Antibody mutations against a chorismate mutase domain

The binder covers a helical surface on a chorismate mutase domain-containing protein from Loigolactobacillus, where charged and polar side chains lie among hydrophobic ones. The binder is an antibody Fv, numbered sequentially along each chain. The structures here are predicted, and every binding outcome is computed from their interfaces rather than measured.

Target sequence: MLEAQRQEINQIDTQLTALFERRLAIAKEIASQKYQQQLPLTDVTREHQVIKQQCAQLKDPQLAPYLTDWYRSTMLLTKQYQAHVIQKLQHHSSIK

Starting antibody: VH: QVQLVQSGAEVKKPGASVKVSCKAFGYYLILHGIHWVRQAPGQGLEWVGWINPEDGETNYAQKFQGRVTMTRDTSISTAYMELSRLRSDDTAVYYCARDFLGGGKPSAAEYWGQGTMVTVSS VL: DIQMTQSPSSVSASVGDRVTIACRASQSIERDLNWYQQRPGKAPQLLIYAANLLHSGVPSRFSGSGSGTDFTLTINSLQPEDFATYYCQQSYSGRLTFGGGTKLEIK

Predicted structure:
């Protein structure tokens, strides 16, 4: 039976969802500042450093390839969301 | 650095209305919801309601339905709360606070204004 | 509306003590429970969201736990700046409600 494992995964997923929402809320603030300062969304050096730092925190170093891919996917989705935020700001500035 | 600056203290008579303003600095007002929370002297916190400044959608606490109106003017980065038919038990400090997630429904309040004292006395 | 009941209403403690504050919801709110600290004469500050996630800058001596209807806030090594009033708040429904507060006083 997988019921106990699925229950634990569900609890983990609940925490991941809350952290995901907060992470994107911060990404929205970053996007708005980059829009105001006319800075590009992508910072390849920064992205590489973040992945390196987070992989260094792993207690099981065999997980590094999976965490790397997870962060790359997350950063891509984050930039898609940030582009949406910038589009909203552009629309509202033209109305004002 | 996010800051919410509220209008000054008000003294009102029973039956009057009060409109408190909350000006946002350091971010675009449309990106986050705004809560209104009050605190009567010596008492706890009481949620009054919330507004989504992007589209003007509001949620009000049941006890304030029909007496409270929350609005905003995005051109001056300002949210408003108007409370009508004031009673002496509406005497409180009224806070505005930025919702930390934004979006389409209320969540936690992370940045708070300094508060506005509203005194209702005959 | 969902009622939030805090206990105790006040607690006296000494610096270095461990303090636990309880909050109970009248129905399940899953994990949509936030904790706030209010120092005398100040606006409240967010401490914990989603029952157990620390807000940015909050010291690790603060922790939250619980889900459903029963929640706790724990302060593991009380500091002088922690003497304040603490409020829980549900954000599960579209009409948010606060608990009655717990005043933490120096013994």
């Amino acid at each position: 039976m997988l019921e106990a494992q699925r229950q634990e995964i569900n609890q983990i997923d609940t925490q991941l969802t809350a952290l995901f929402e907060r992470r994107l809320a911060i990404a929205k603030e970053i996007a708005s500042q980059k829009y105001q300062q006319q800075l590009p969304l992508t910072d390849v050096t920064r992205e590489h450093q973040v992945i390196k730092q987070q992989c260094a925190q792993l207690k099981d170093p065999q997980l590094a390839p999976y965490l790397t891919d997870w962060y790359r996917s997350t950063m891509l989705l984050t930039k898609q969301y940030q582009a949406h935020v910038i589009q909203k700001l552009q629309h509202h500035s033209s109305i004002k | 650095q996010v800051q919410l600056v509220q209008s000054g203290a008000e003294v009102k008579k029973p039956g009057a209305s009060v409109k408190v303003s909350c000006k946002a600095f350091g971010y675009y007002l449309i990106l986050h919801g705004i809560h209104w929370v009050r605190q009567a002297p010596g008492q706890g916190l009481e949620w009054v309601g919330w507004i989504n400044p992007e589209d003007g959608e509001t949620n009000y606490a049941q006890k304030f339905q029909g007496r409270v109106t929350m609005t905003r003017d995005t051109s001056i980065s300002t949210a408003y709360m108007e409370l009508s038919r004031l009673r002496s038990d509406d005497t409180a400090v009224y806070y505005c606070a930025r919702d930390f997630l934004g979006g389409g429904k209320p969540s936690a309040a992370e940045y708070w204004g300094q508060g506005t004292m509203v005194t209702v006395s005959s | 509306d969902i009622q939030m009941t805090q206990s105790p209403s006040s607690v006296s403690a000494s610096v270095g003590d461990r303090v636990t504050i309880a909050c109970r919801a009248s129905q399940s709110i899953e994990r949509d429970l936030n904790w706030y600290q209010q120092r005398p004469g100040k606006a409240p500050q967010l401490l914990i969201y989603a029952a157990n996630l620390l807000h940015s800058g909050v010291p690790s001596r603060f922790s939250g736990s619980g889900s459903g209807t029963d929640f706790t806030l724990t302060i593991n090594s009380l500091q002088p700046e922690d003497f304040a009033t603490y409020y829980c708040q549900q954000s599960y429904s579209g009409r948010l409600t606060f608990g009655g507060g717990t005043k933490l006083e120096i013994k």

Each design is made from, and compared with, the best so far, called the working design.

Problem: Heavy-chain G103, in CDR-H3, has no steady contact with the target. Verdict on G to I at position 103?

Solution: Predicted to be detrimental, so the starting antibody stays. The variant cannot be placed reliably on the target, leaving the cause unclear.

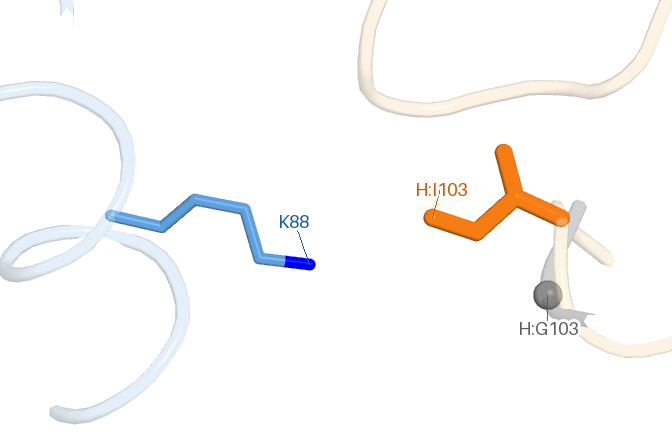
G to I at heavy-chain position 103 near target K88, with the old side chain gray, the new one orange and target residues blue. The close-ups each come from a single predicted structure, whose polar contacts are dashed; the text follows the consensus of the predictions, so the two can differ.

Problem: The heavy-chain mutations are I to N at position 30 and L to D at 31; the light-chain mutations are N to L at 52 and L to Y at 53. I30 touches target H92, L31 target K28 and L89, and L53 target A18 and L19, while N52 grazes target Q15. How would you characterise the impact on the bound state?

Solution: The modelled bound state is destabilised. New contacts are uncertain, but polar replacements in CDR-H1 may sacrifice hydrophobic packing.

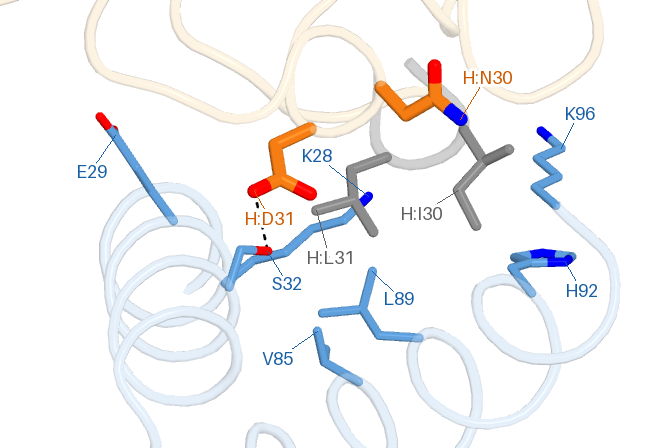
Heavy-chain I to N at 30 and L to D at 31, with target K28, L89 and H92.

Problem: Heavy-chain I30 touches target H92, E54 forms a salt bridge with target K88, and L101 contacts target E21 and K28. Tell me plainly whether I to Q at position 30, E to L at 54 and L to R at 101 together help or harm binding.

Solution: They greatly harm predicted binding. No dependable pose emerges. Removing an acid and adding arginine near target lysines could both be costly.

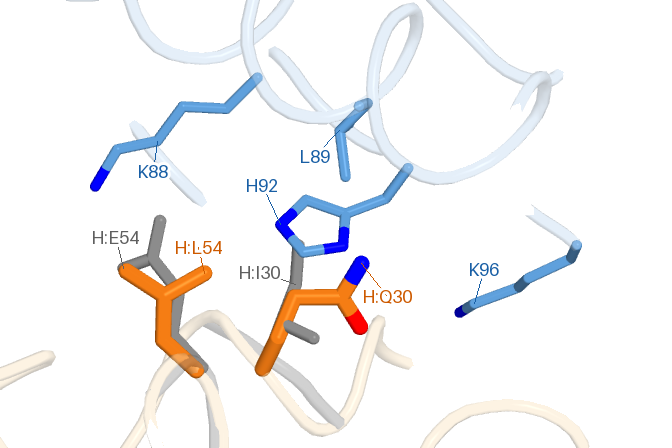
Heavy-chain E to L at 54 and I to Q at 30, overlaid on the earlier pose near target K88 and H92.

Problem: This design has heavy-chain L to T at position 31 and L to V at 101, plus light-chain Y to E at 49 and N to Y at 52. The leucine backbones hydrogen-bond to target K28, framework Y49 rests against target R22, and N52 grazes target Q15. Could this cost the binder some grip?

Solution: Yes, the predicted grip loosens sharply. The arrangement is uncertain, though the shorter, beta-branched threonine and valine may fit less well than leucine.

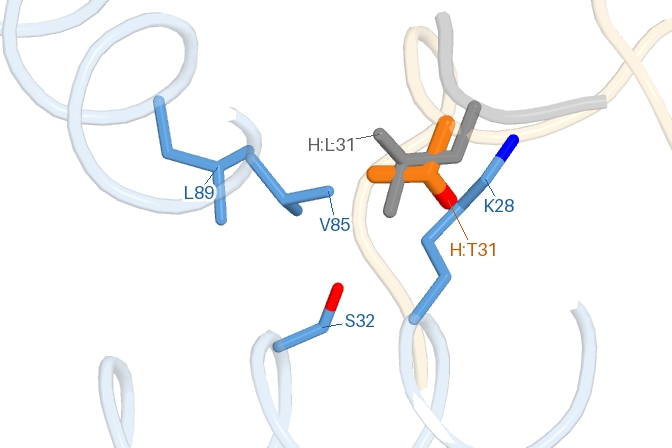
Heavy-chain L to T at 31, with target K28, V85 and L89.

Problem: Heavy-chain L31 lies against target K28 and L89. What would you expect L to Q at position 31, alone, to do to binding strength?

Solution: Probably weaken it, according to the prediction. Glutamine's contacts are unresolved, but its amide plausibly suits the hydrocarbon of those target side chains less well.

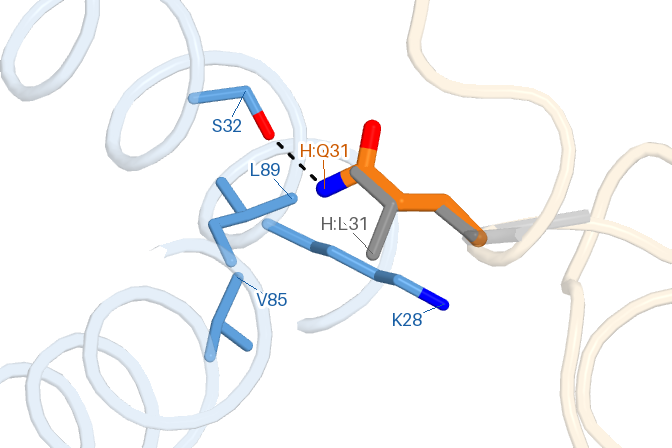
Heavy-chain L to Q at 31, with target K28, V85 and L89.

Problem: The heavy-chain mutations are E to A at position 54, R to Y at 98, G to E at 102 and G to D at 103. E54 pairs with target K88 and R98 with target E29; G102 skims target K28, and G103 has no steady partner. Should this variant bind worse than the working design?

Solution: Yes, it is predicted to bind far worse. No reliable pose shows why, but losing salt bridges is a reasonable suspect.

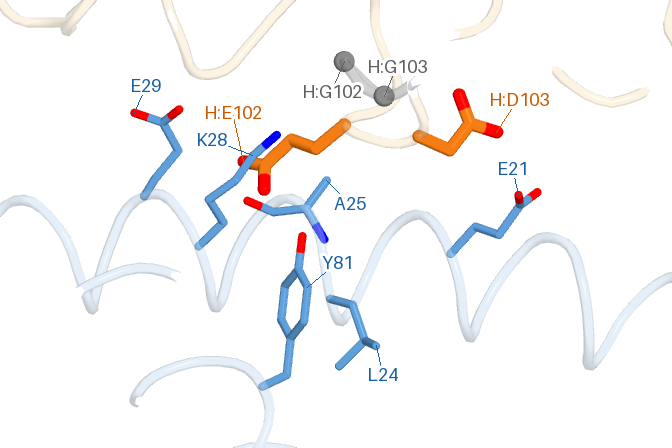
Heavy-chain G to E at 102 and G to D at 103, overlaid on the earlier pose near target E21, K28 and E29.

Problem: Heavy-chain E110, in CDR-H3, forms a salt bridge with target R22. Verdict on E to D at position 110?

Solution: Predicted to be severely detrimental. The new geometry is uncertain. Aspartate keeps the charge but is one carbon shorter, suggesting that reach matters.

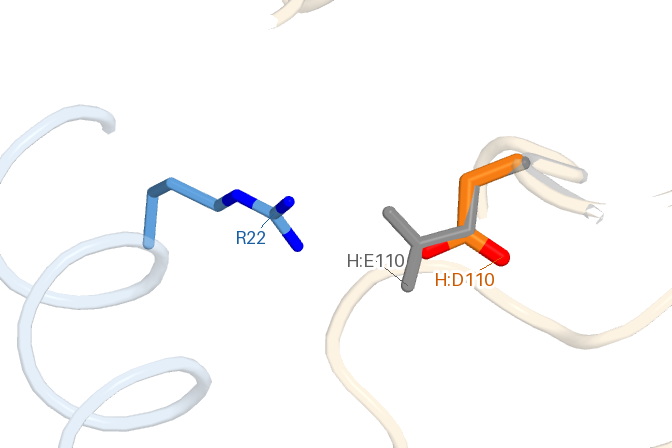
Heavy-chain E to D at 110, overlaid on the earlier pose beside target R22.

Problem: Heavy-chain E to S at position 54, G to Y at 103 and E to Y at 110 accompany light-chain N to H at 52. The glutamates pair with target K88 and R22, G103 lacks steady contact, and N52 brushes target Q15. How is the bound state affected?

Solution: It is strongly destabilised in the prediction. Contacts cannot be assigned confidently, but neither serine nor tyrosine can replace the lost negative charges.

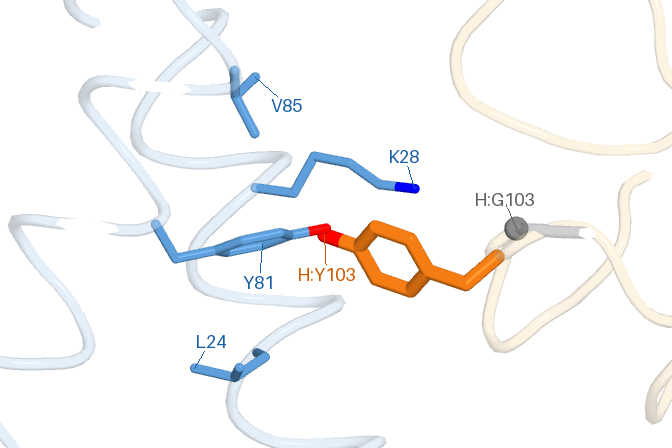
Heavy-chain G to Y at 103, overlaid on the earlier pose near target K28, Y81 and V85.

Problem: The heavy-chain mutations are Y to W at position 28, I to L at 30, L to T at 31 and F to P at 100. Y28 touches target S32, Y35 and L89; I30 meets target H92, L31 target K28 and L89, and F100 target R22. Plainly, does this help or harm?

Solution: It harms predicted binding, so the starting antibody remains the working design. The pose is unreliable; proline might distort CDR-H3, and threonine might again weaken packing.

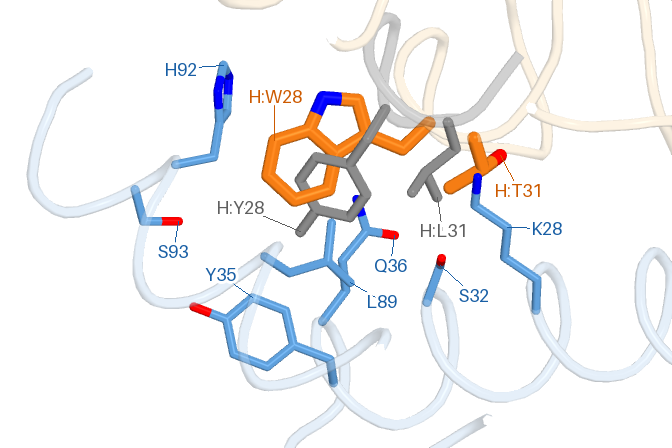
Heavy-chain Y to W at 28 and L to T at 31, with target K28, Y35 and L89.

Problem: Heavy-chain Y to F at position 28, F to Y at 100 and G to I at 103 accompany light-chain E to G at 30. Y28 touches target S32, Y35 and L89, and F100 target R22; the others lack steady contacts. Could this loosen the grip?

Solution: No, the predicted grip tightens, and this becomes the working design. F28 adds target Q36 to its neighbours, Y100 preserves the packing and backbone hydrogen bond with target R22, and I103 grazes target K88. Light-chain G30 has no steady partner, and heavy-chain H32 stops packing against target E29. F28 may fit better, but no mutation is isolated. Notice that I103, unfavourable alone, is carried along.

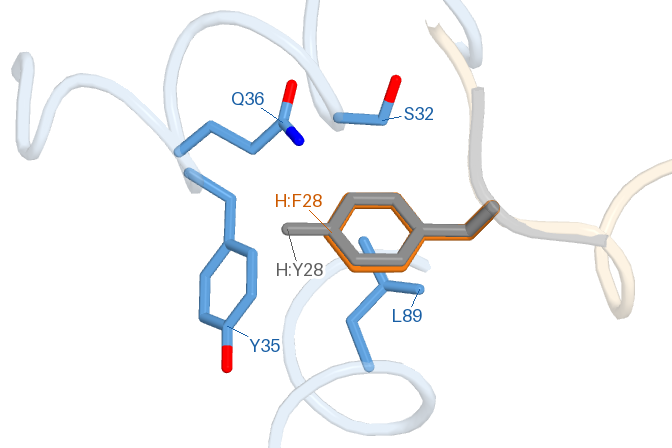
Heavy-chain Y to F at 28, with target S32, Y35, Q36 and L89.

Problem: Heavy-chain H32, in CDR-H1, rests against target K28. What, if anything, would you expect H to F at position 32 to do to binding strength?

Solution: Probably strengthen it, by the prediction, and F32 is kept. It still touches target K28, while heavy-chain L101 gains contact with target R22. A nonpolar ring may better suit the lysine's hydrocarbon stem.

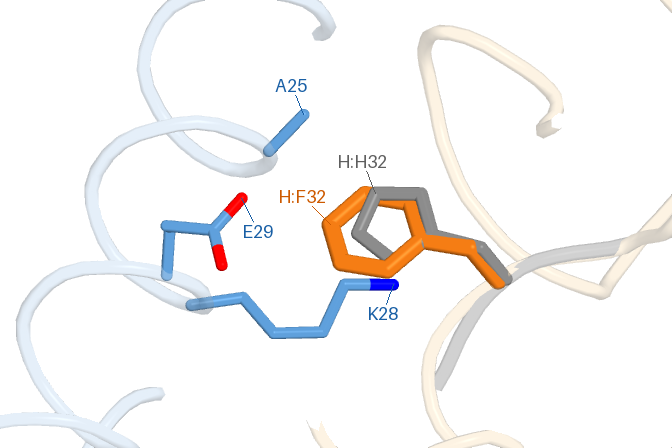
Heavy-chain H to F at 32, with target A25, K28 and E29.

Problem: Light-chain D32, in CDR-L1, makes no lasting target contact. Should the variant with D to N at position 32 bind worse than the working design?

Solution: No, predicted binding is about the same, and the mutation is not kept. N32 also lacks a target partner, which probably explains the indifference.

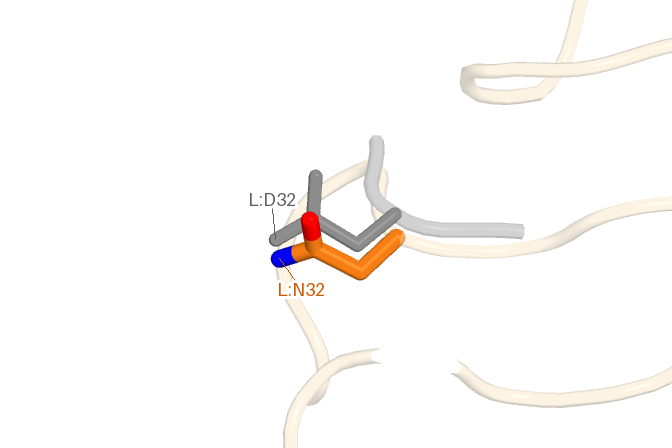
Light-chain D to N at 32, with no target residue near enough to draw.

Problem: Heavy-chain G102, in CDR-H3, just brushes target K28. Verdict on G to A at position 102?

Solution: Detrimental in the prediction. A102 makes no steady contact, and heavy-chain L31 loses its packing against target V85. The loop may need glycine's small size or backbone freedom.

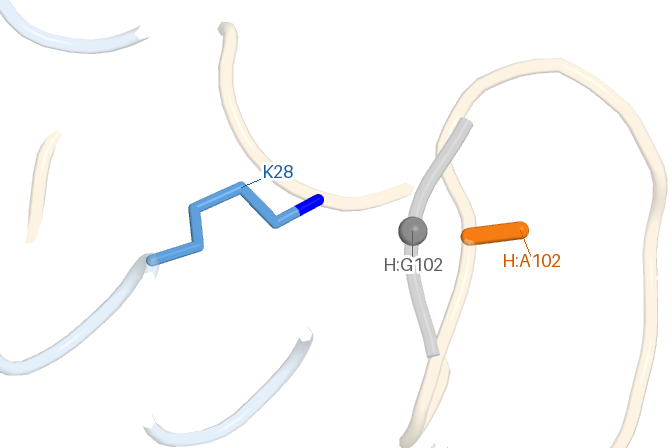
Heavy-chain G to A at 102, beside target K28.

Problem: Heavy-chain F to Y at position 28, Y to R at 100 and I to F at 103 join light-chain N to S at 52. F28 touches target S32, Y35, Q36 and L89, and Y100 target R22; I103 grazes target K28 and K88, and N52 target Q15. What happens to the bound state?

Solution: It is predicted to be destabilised. R100 puts positive charge beside target R22, suggesting repulsion, and loses the backbone hydrogen bond. Y28 loses target Q36, and S52 has no steady contact. Although F103 packs against target K28, heavy-chain I30 and L101 lose target K88 and R22 respectively.

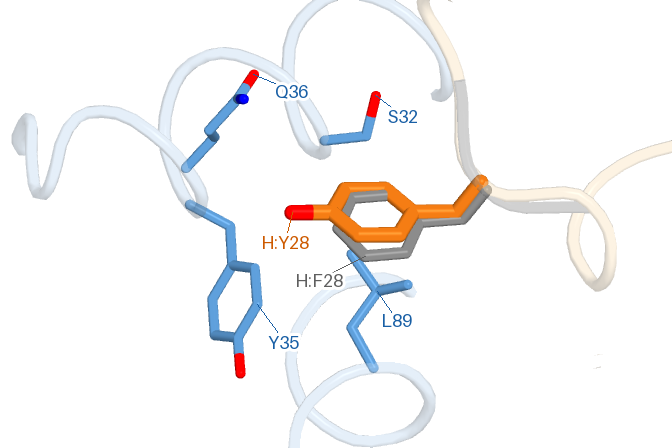
Heavy-chain F to Y at 28, with target S32, Y35, Q36 and L89.

Problem: Heavy-chain L to F at position 29 comes with light-chain R to G at 31 and N to A at 52. L29 has no steady target contact, R31 touches target T14, and N52 skims target Q15. Tell me plainly: help or harm?

Solution: They help predicted binding, and all three enter the working design. None of the new residues steadily touches the target, but heavy-chain F32 gains packing with target E29, and light-chain L53 with target A18. The benefit may be indirect, and cannot be assigned to one mutation.

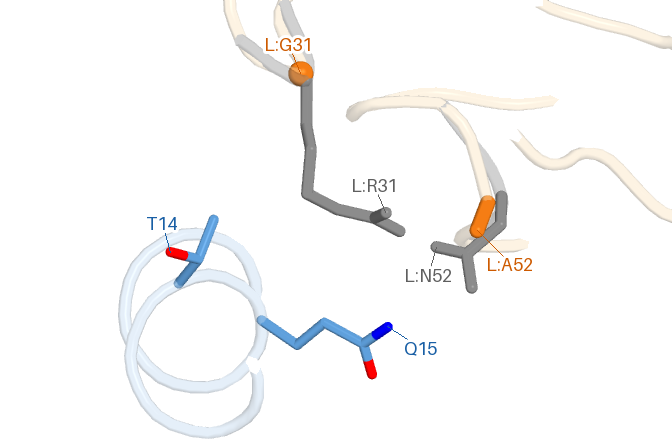
Light-chain R to G at 31 and N to A at 52, with target T14 and Q15.

Problem: The heavy-chain mutations are Y to Q at position 27, I to V at 30, R to E at 98 and I to V at 103. Y27 grazes target E29, with which R98 forms a salt bridge; I30 touches target K88, L89 and H92, and I103 brushes target K88. Could the binder lose some grip?

Solution: Yes, the modelled grip loosens greatly. The salt bridge disappears, and heavy-chain E110 now lies near target E29, probably adding repulsion. V30 keeps only target H92, while Q27 and V103 merely graze target Q36 and K28 respectively.

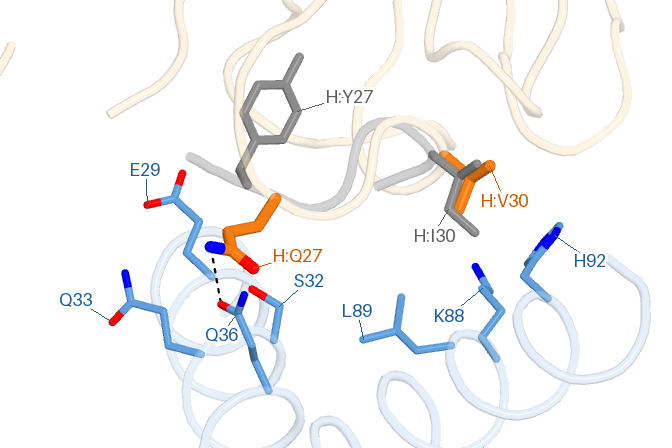
Heavy-chain I to V at 30 and Y to Q at 27, with target E29, Q36, L89 and H92.

Problem: Heavy-chain F28 touches target S32, Y35, Q36 and L89, F29 has no steady partner, and Y100 meets target R22. What would you expect F to Y at position 28, F to L at 29 and Y to L at 100 to do to binding?

Solution: Probably weaken it a great deal, as modelled. L100 keeps the target R22 contacts and L29 remains unengaged, but Y28 loses target Q36 and heavy-chain F32 loses target E29. Heavy-chain L101 gains packing with target R22 but loses its backbone hydrogen bond to target K28. These scattered losses may add up.

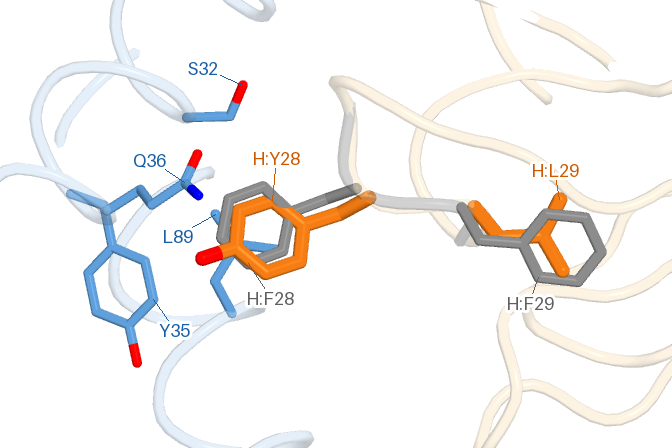
Heavy-chain F to Y at 28 and F to L at 29, with target Y35, Q36 and L89.

Problem: The heavy-chain mutations are F to Y at position 32, Y to L at 100 and G to Y at 104. F32 touches target K28 and E29, Y100 meets target R22, and G104 lacks steady contact. Should this variant bind worse than the working design?

Solution: Yes, far worse by prediction. Y32 hydrogen-bonds to target E29 and Y104 to target K88, but L100 leaves target R22 and only grazes target A25. Heavy-chain R98 also loses its salt bridge to target E29. The new hydrogen bonds apparently cannot compensate.

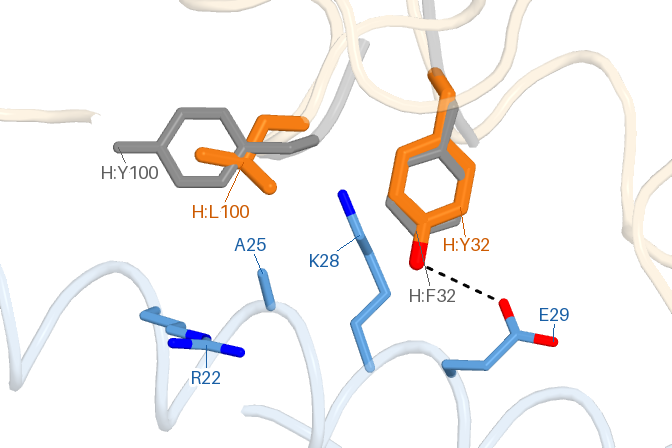
Heavy-chain F to Y at 32 and Y to L at 100, with target R22, A25, K28 and E29.

The best design overall carries new heavy-chain residues F28, F29, F32, Y100 and I103, and new light-chain residues G30, G31 and A52. It is predicted to bind far better than the starting antibody, with a confidently modelled interface.

Final antibody: VH: QVQLVQSGAEVKKPGASVKVSCKAFGYFFILFGIHWVRQAPGQGLEWVGWINPEDGETNYAQKFQGRVTMTRDTSISTAYMELSRLRSDDTAVYYCARDYLGIGKPSAAEYWGQGTMVTVSS VL: DIQMTQSPSSVSASVGDRVTIACRASQSIGGDLNWYQQRPGKAPQLLIYAAALLHSGVPSRFSGSGSGTDFTLTINSLQPEDFATYYCQQSYSGRLTFGGGTKLEIK

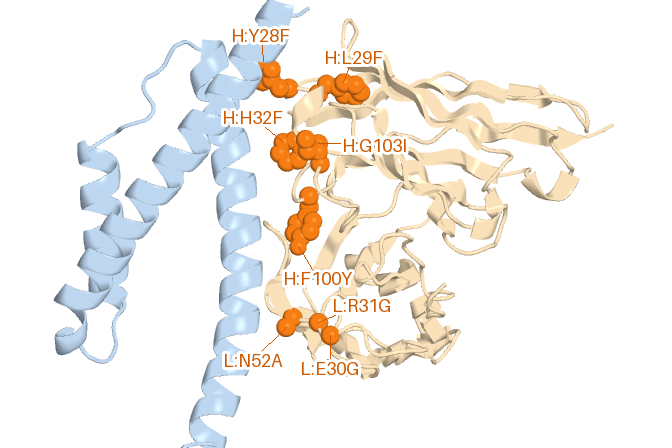
The whole final complex, with the target pale blue, the binder pale orange and side chains that differ from the start as orange spheres.

The predictions favour hydrophobic side chains in heavy-chain CDR-H1: F28 against target S32, Y35, Q36 and L89; I30 against target K88, L89 and H92; L31 against target K28, V85 and L89; and F32 against target K28 and E29. Single mutations support the choices at 31 and 32, while the others rest on combined changes.

They also favour complementary charges, pairing heavy-chain E54, R98 and E110 with target K88, E29 and R22 respectively. Aromatic heavy-chain Y100 and light-chain Y49 pack against target R22, and light-chain L53 covers target A18 and L19. The backbones of heavy-chain L31 and L101 hydrogen-bond to target K28.

On the heavy chain, the predictions argue most directly against a polar residue at 31, enlarging G102 and shortening E110. Combined mutations also suggest avoiding arginine, leucine or proline at 100, and any replacement that removes the charge at 54 or 98.